Stepwise mutation of a minibinder against a DNA repair methyltransferase

The target was methylated-DNA--protein-cysteine methyltransferase from Alkalicoccus.

Target sequence: MISLAMKVAEIGSHSFLLSASERGIRHLAFGGWAKENQCLCREAAKKNQVHIIKENTPLLNQAEEQLRAYFRGELKEFTVPLDMQGTTFQKLVWRQLEVIPYGETRSYKDIAAAIGLPKSVRAVGGANNKNPLPIFVPCHRVIGSNGSMVGYAGGLPLKEELLQLEKQPETLVY

Starting minibinder sequence: QEYTEEDKEEEEEFEEIIEEPLEEEEISPERRRLVKLLEEEVEISGSERAEELYLRFKKKYGL

This is the structural model for those sequences.
């Protein structure tokens, strides 16, 4: 039995469903409460029985505050604790996403090389698309080798919005 | 869909890549990097699966 606190954060035109365990933020889903079942299915696939508590917590407050600051261009690194869950391969990929600096991008091939599995480019793309904590774990910073926007769980318009946000004039000076 | 048939296929592909031929007796720089990342994942999460893989590689390559 796992207890997850959940809330929706309304930020600009976006509704984000956030979940947290006692260890950290566990899910970010694009679309508010409509995505509750998606989070439950992810836990059921891991054979977790989940008890949902729809209440605010210090972790959820911290995550929401950091997301608001990020969308205002005021925050470049997230510090809220994360409770990242996935296969070993997925976590190898997601850990490498975390080290991509704000305002930079990498190719899927770069990530495969960084985890010591240069032949894994296709699987890296799959893992990138299954990231349970987008934005906090910056899967939007991975693009095609030719600069193309291959895919994004929140849709390509959001991916482009996030990348454009990170290219503000202050960032370009350096 | 997390931990689905697609996830199993990813883990199988991962397993196939790390089971490369014994032609290379010495550990490659790529495999050494992977072993180090697995060690770090064990430290971060305590994952039993990551630890099993880490120990398998340590034994296989004499680390």
């Amino acid at each position: 039995m796992i207890s997850l606190a959940m809330k929706v954060a309304e930020i600009g035109s976006h509704s984000f469903l956030l979940s947290a365990s006692e260890r950290g933020i566990r899910h970010l889903a694009f679309g508010g409460w409509a995505k509750e079942n998606q989070c439950l299915c992810r836990e059921a696939a891991k054979k977790n029985q989940v008890h949902i508590i729809k209440e605010n917590t210090p972790l959820l407050n911290q995550a929401e505050e950091q997301l608001r600051a990020y969308f205002r261009g005021e925050l470049k690194e997230f510090t809220v604790p994360l409770d990242m869950q996935g296969t070993t391969f997925q976590k190898l990929v997601w850990r490498q996403l975390e080290v991509i600096p704000y305002g930079e991008t990498r190719s899927y091939k770069d990530i495969a090389a960084a985890i010591g599995l240069p032949k894994s480019v296709r699987a890296v793309g799959g893992a990138n698309n299954k990231n349970p904590l987008p934005i906090f774990v910056p899967c939007h910073r991975v693009i095609g080798s030719n600069g193309s926007m291959v895919g994004y769980a929140g849709g390509l318009p959001l991916k482009e919005e996030l990348l454009q946000l990170e290219k503000q004039p202050e960032t370009l000076v350096y | 869909q997390e931990y689905t048939e697609e996830d199993k296929e990813e883990e199988e592909e991962f397993e196939e890549i790390i089971e490369e031929p014994l032609e290379e007796e010495e550990i490659s720089p790529e495999r050494r990097r992977l072993v180090k990342l697995l060690e770090e994942e064990v430290e971060i999460s305590g994952s039993e699966r990551a630890e099993e893989l880490y120990l398998r590689f340590k034994k296989k390559y004499g680390l």

All structures and binding effects described here were predicted by computation and should not be taken as experimental results.

The first step introduced F14→A/R33→A into the starting design. F14, in the binder's first helix, lay against target F89, L92 and L117, while R33, in the second helix, hydrogen-bonded to the backbone of target A113 and rested on A114. What the pair did to predicted binding was to weaken it severely, and the starting design remained the running best. The variant could not be placed on the target with confidence. Removing an aromatic ring from a hydrophobic patch was a plausible cause, but the loss of the arginine may also have contributed.

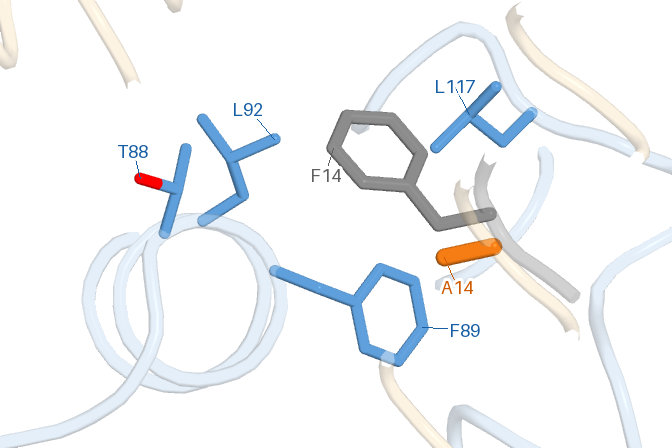
F14→A beside target T88, F89, L92 and L117, with the old side chain in gray, the new one in orange and target residues in blue. Only one of the repeated predictions is pictured each time, with dashes for its possible hydrogen bonds; the text goes by what most predictions agree on, which may be fewer bonds.

The next step, R31→M, replaced a second-helix arginine that hydrogen-bonded to the backbone of target G116. Scoring the mutation suggested better binding, and it entered the running best. The methionine only grazed G116, and binder R33 lost its hydrogen bond to target A113. Elsewhere, binder Y3 gained packing against target K46 and G86 and a hydrogen bond to the G86 backbone. The arginine's bond was evidently dispensable, and the gain may have come from a small shift in how the binder sat.

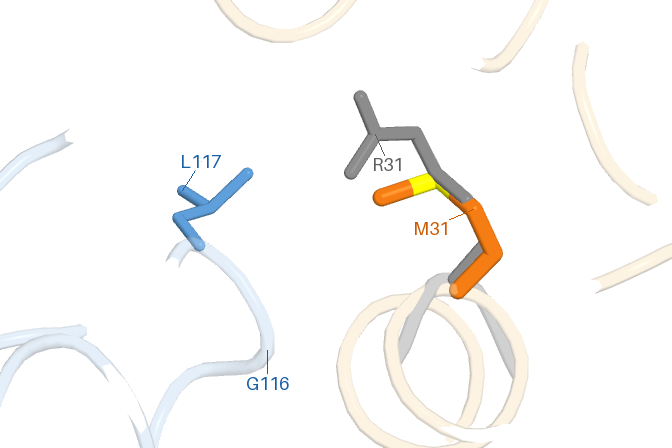
R31→M beside target G116 and L117.

K8→Q altered a first-helix lysine that had no lasting contact with the target. It was evaluated for its effect on predicted binding, and the call was neutral, so the lysine was kept. The glutamine likewise stayed clear of the target, suggesting that the charge at this position mattered little.

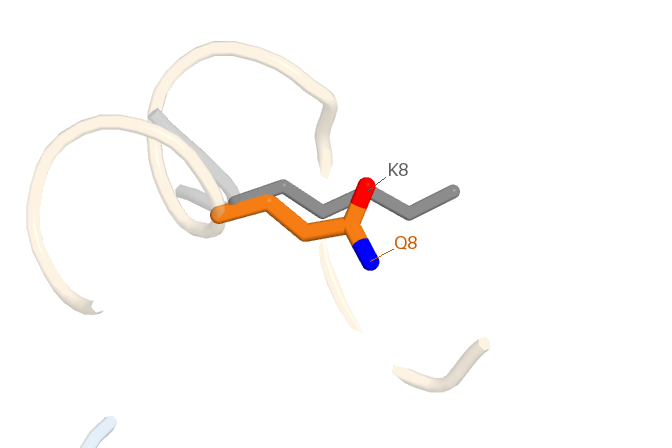
K8→Q, with no target residue near enough to be drawn.

S47→D lay in the loop between the binder's second and third helices, where the serine only brushed target T88 and K91. This mutation was expected to raise affinity and was carried forward. The aspartate hydrogen-bonded to T88 and both packed against K91 and formed a salt bridge with it, while binder R49 came to rest on T88. A short acidic side chain probably suited the site because it could accept a hydrogen bond from the threonine and pair with the lysine at once.

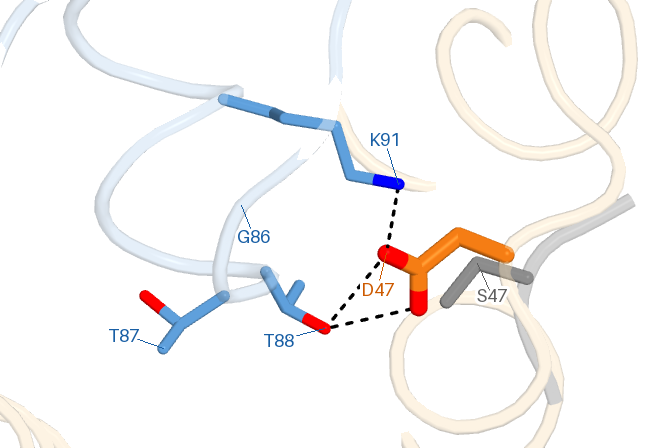
S47→D beside target G86, T87, T88 and K91.

The following step combined E23→K/E30→D. E23, in the first helix, made no persistent target contact, whereas E30, in the second, lay against target G116 and P118. Grafting the pair onto the running best improved its modelled grip, and both mutations were retained. K23 remained away from the target, and D30 touched the same residues as the glutamate had. The contacts therefore did not explain the gain, which could not be assigned to either mutation.

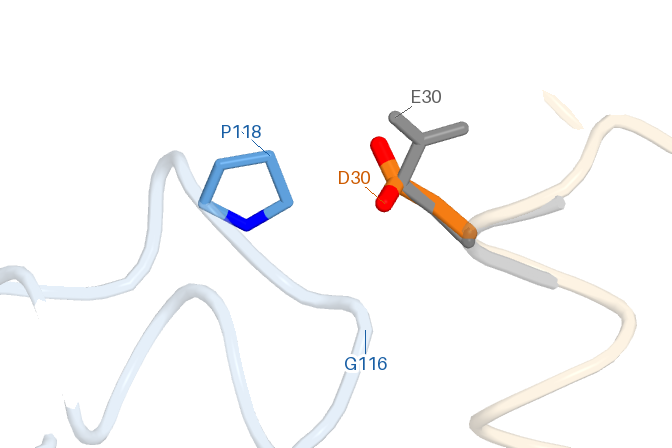
E30→D beside target G116 and P118.

L38→D/I44→D changed two hydrophobic residues of the second helix, of which L38 packed against target L92 and I44 against target R95. The predicted effect was to weaken binding drastically, and the pair was discarded. No reliable bound arrangement emerged. Burying a carboxylate against a leucine is costly, and aspartate also favors helices poorly, so either desolvation or a disturbed helix could have been responsible. The separate contributions of the two positions remained unknown.

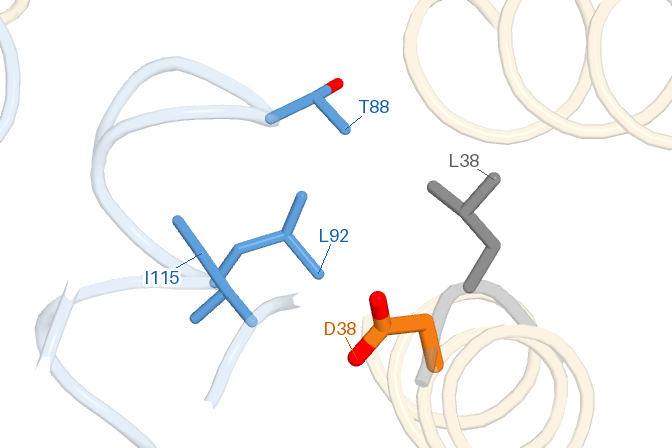
L38→D beside target T88, L92 and I115, with the variant laid onto the earlier design's pose.

T4→S/Y61→F involved opposite ends of the binder. T4, in the N-terminal loop, lightly touched target A45, and Y61, in the third helix, had no regular contact with the target. Scoring the pair suggested better binding, and it became part of the running best. Neither new residue held a contact with the target. An effect on the binder's own conformation was conceivable, but the interface offered no explanation.

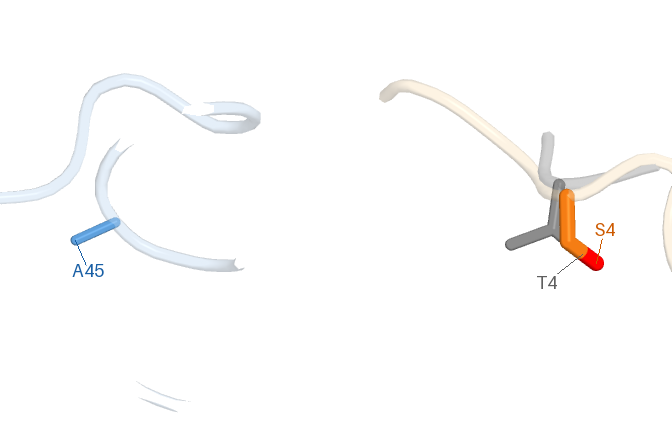
T4→S beside target A45.

E11→N replaced a first-helix glutamate that packed on target T87 and hydrogen-bonded both to that residue and to the backbone of T88 and F89. When its effect on predicted binding was evaluated, the call was unfavorable, and E11 stayed. The asparagine made no sustained contact. Binder Y3 also left target T87, and binder D7 and E10 lost their hydrogen bonds to target Q90. New contacts from binder E10 to target T87 and F89, and from binder E13 to target S120, apparently did not compensate. The site probably required the reach of glutamate and a carboxylate able to accept hydrogen bonds from the backbone.

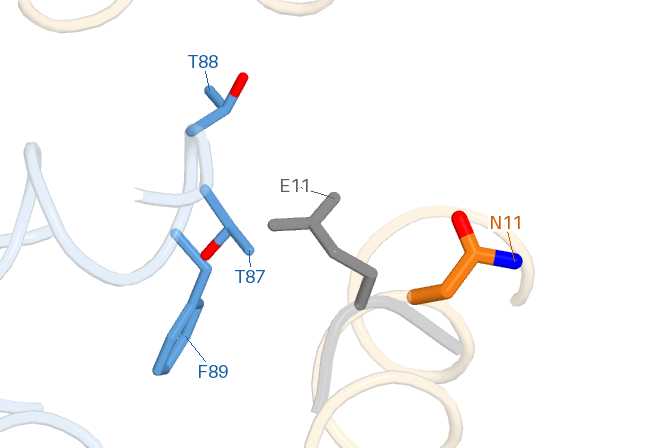
E11→N beside target T87, T88 and F89.

The next step paired I17→T/K59→E. I17, in the first helix, rested on target K119 and S120, while K59, in the third, did not engage the target. Together the mutations were expected to leave affinity about the same, and neither was adopted. T17 only skimmed target L117 and S120, and E59 made no steady contact. Binder E11 lost its packing on target T87, as did L34 on target L117. In exchange, binder E2 formed a salt bridge with target K47, and binder E10 and F14 packed on target F89 and T88, respectively. These gains and losses may have roughly cancelled.

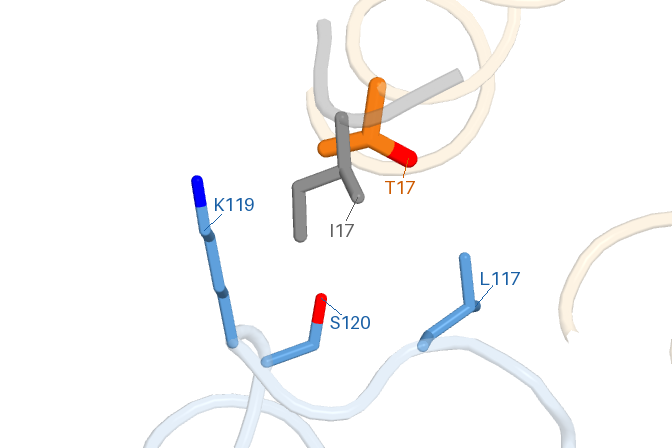
I17→T beside target L117, K119 and S120.

I17→T was then made alone, again removing the isoleucine that lay on target K119 and S120. Grafting it onto the running best greatly loosened the modelled grip, and it was rejected. The variant had no confidently predicted position on the target. A smaller, more polar side chain may have covered this surface less well, yet the same threonine had been tolerated alongside K59→E. Since position 59 did not touch the target, the contacts left the discrepancy unexplained, and the importance of I17 remained uncertain.

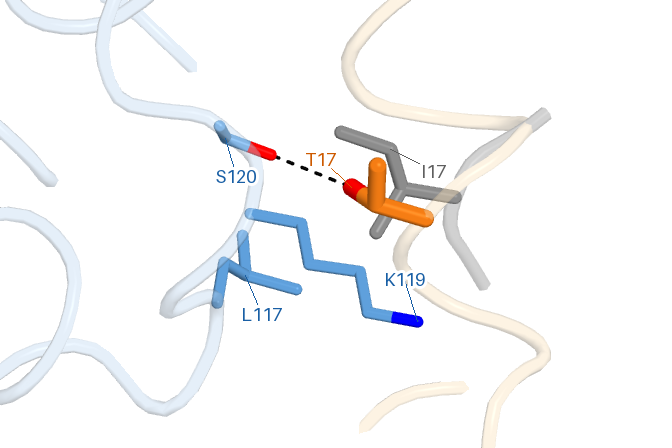
I17→T as a single mutation, beside target L117, K119 and S120.

E13→R/K59→E reversed two binder charges. E13, in the first helix, had formed a salt bridge with target R122 in the starting design but by now only brushed target K119 and A123, and K59 was away from the interface. What the pair did to computed binding was to weaken it, so the running best stood. R13 sat close to the like charge of target R122, while E59 again made no lasting contact. Repulsion between the arginines was the likeliest reason, although E13→R was not tested alone.

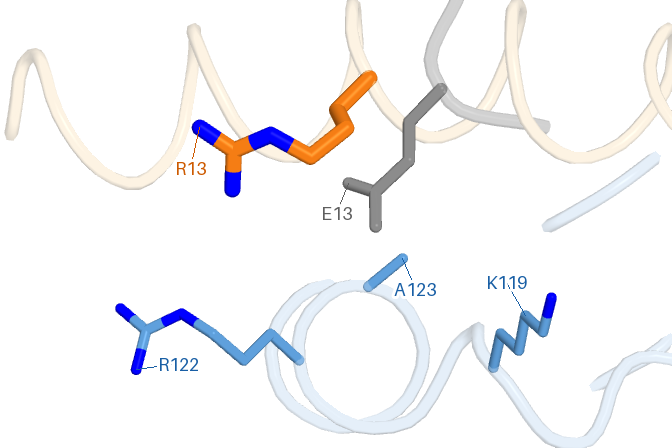
E13→R beside target K119, R122 and A123.

D30→K/M31→G changed neighbors in the second helix, where D30 packed on target G116 and P118 and M31 lightly touched target G116 and L117. Scoring the pair suggested poorer binding, and it was not kept. K30 preserved the packing, but G31 made no stable contact. Binder E6 lost its packing and salt bridge with target K130, while binder E10, F14 and I17 gained packing on target F89, T88 and L117, respectively. Glycine may have destabilized the helix, or lysine may have been ill suited to a basic target surface; the step did not distinguish these possibilities.

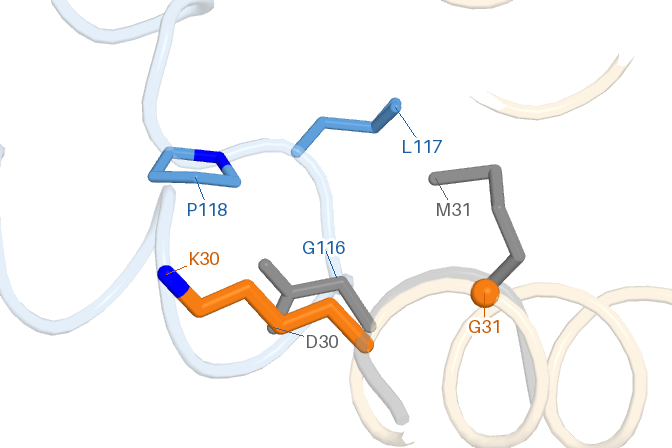
D30→K/M31→G beside target G116, L117 and P118.

K36→R exchanged one basic residue for another at a second-helix position with no consistent target contact. On evaluation, its predicted effect on binding was neutral, and the running best was unchanged. The arginine also stayed off the target, as might be anticipated for a conservative substitution outside the interface.

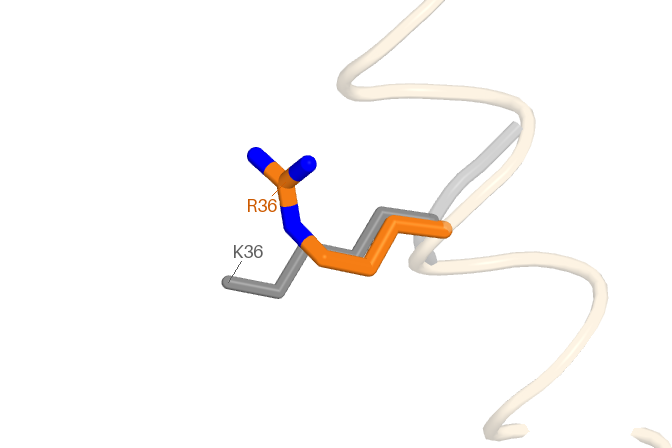
K36→R, with no target residue within drawing distance.

Y3→A removed an aromatic ring in the N-terminal loop that lay against target G86 and T87. The mutation was expected to leave affinity essentially intact and was not carried forward. The alanine merely grazed target A45. The tyrosine's packing thus appeared to contribute little, which also cast doubt on its contacts as the explanation for the earlier gain from R31→M.

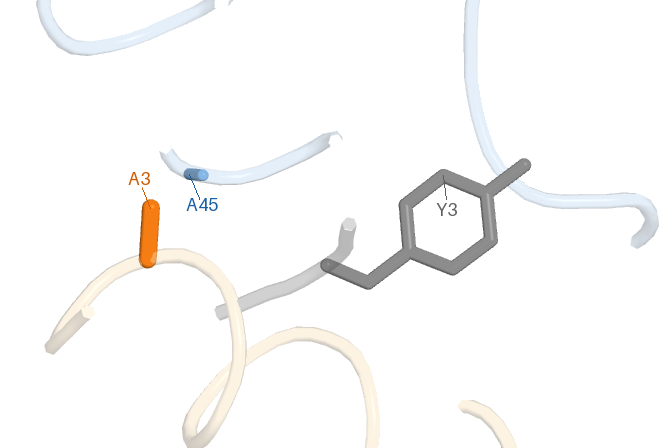
Y3→A beside target A45, with the old binder laid onto the new pose.

S45→T/R49→Y flanked the loop carrying binder D47. S45, in the second helix, hydrogen-bonded to target K91, and R49, in the third, packed on target T88. Grafting the pair onto the running best left its modelled grip much as it was, and the original residues were retained. T45 only brushed target K91 and R95, Y49 still lay on T88, and D47 lost its packing on K91 but kept the salt bridge. The serine's hydrogen bond therefore seemed expendable, at least in this combination.

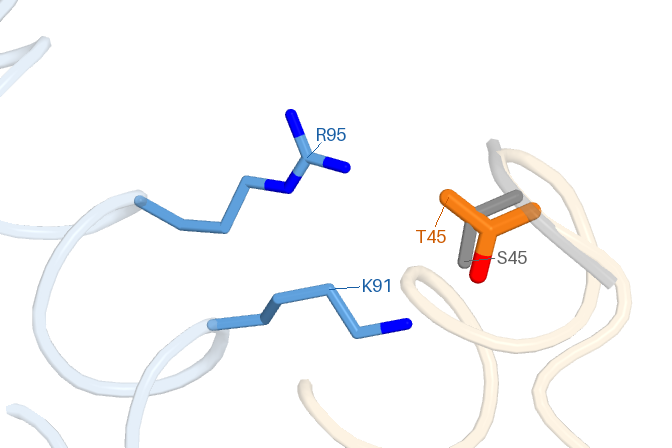
S45→T beside target K91 and R95.

D47→Y replaced the loop aspartate that packed against target T88 and K91, hydrogen-bonding to the former and forming a salt bridge with the latter. The predicted effect was to weaken binding sharply, and D47 was kept. The tyrosine made only glancing contact with target G86, T88 and K91. Binder S45 lost its hydrogen bond to K91 and binder E11 its packing on target T87, although binder F14 gained packing on T88. Together with the earlier serine, this result suggested that the site favored a compact, negatively charged group over either a small or a bulky neutral one.

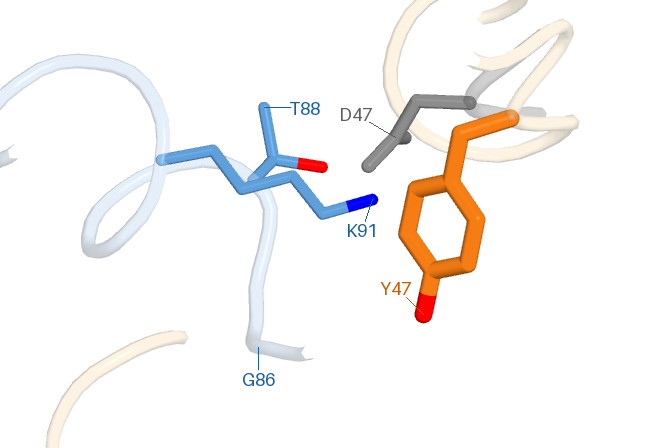
D47→Y beside target G86, T88 and K91.

The best design overall carried T4→S/E23→K/E30→D/R31→M/S47→D/Y61→F. It was predicted to bind far better than the starting design, and its interface was modelled with confidence.

Final minibinder sequence: QEYSEEDKEEEEEFEEIIEEPLKEEEISPDMRRLVKLLEEEVEISGDERAEELYLRFKKKFGL

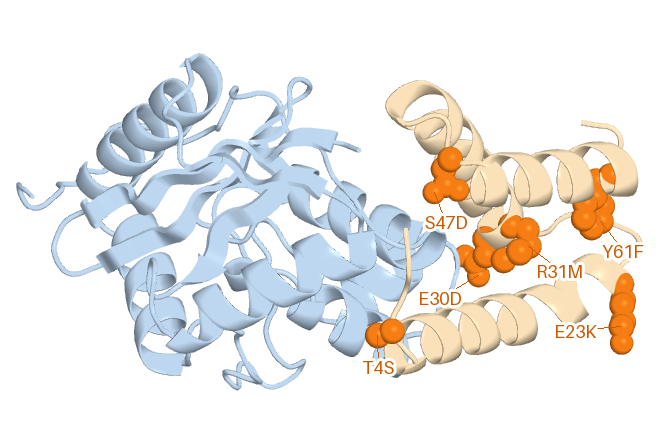
The final complex, with the target in pale blue, the binder in pale orange and the side chains that differ from the start as orange spheres.

Taken together, the predictions favored a hydrophobic center bordered by acidic residues. Binder F14, L34, L37 and L38 covered the patch formed by target F89, L92, I115 and L117, with binder I17 and I44 packing on target K119 and R95. Large nonpolar side chains appeared preferable here, although the evidence came from paired mutations at F14, L38 and I44, was conflicting at I17, and rested on contacts alone at L34 and L37. The clearest individual preferences were for glutamate at binder position 11, reaching target T87 and the backbone of T88 and F89, and for aspartate at position 47, engaging target T88 and K91. Binder E6, D7 and E10 paired with target K130, and E41 with target K91 and R95, though none was mutated. Methionine was favored over arginine at position 31, while positions 3, 8 and 36 tolerated the substitutions tried. The predictions argued against shrinking or charging the hydrophobic center and against replacing the carboxylates at 11 and 47. More tentatively, they disfavored a positive charge near target R122 and the combination of lysine and glycine at binder positions 30 and 31.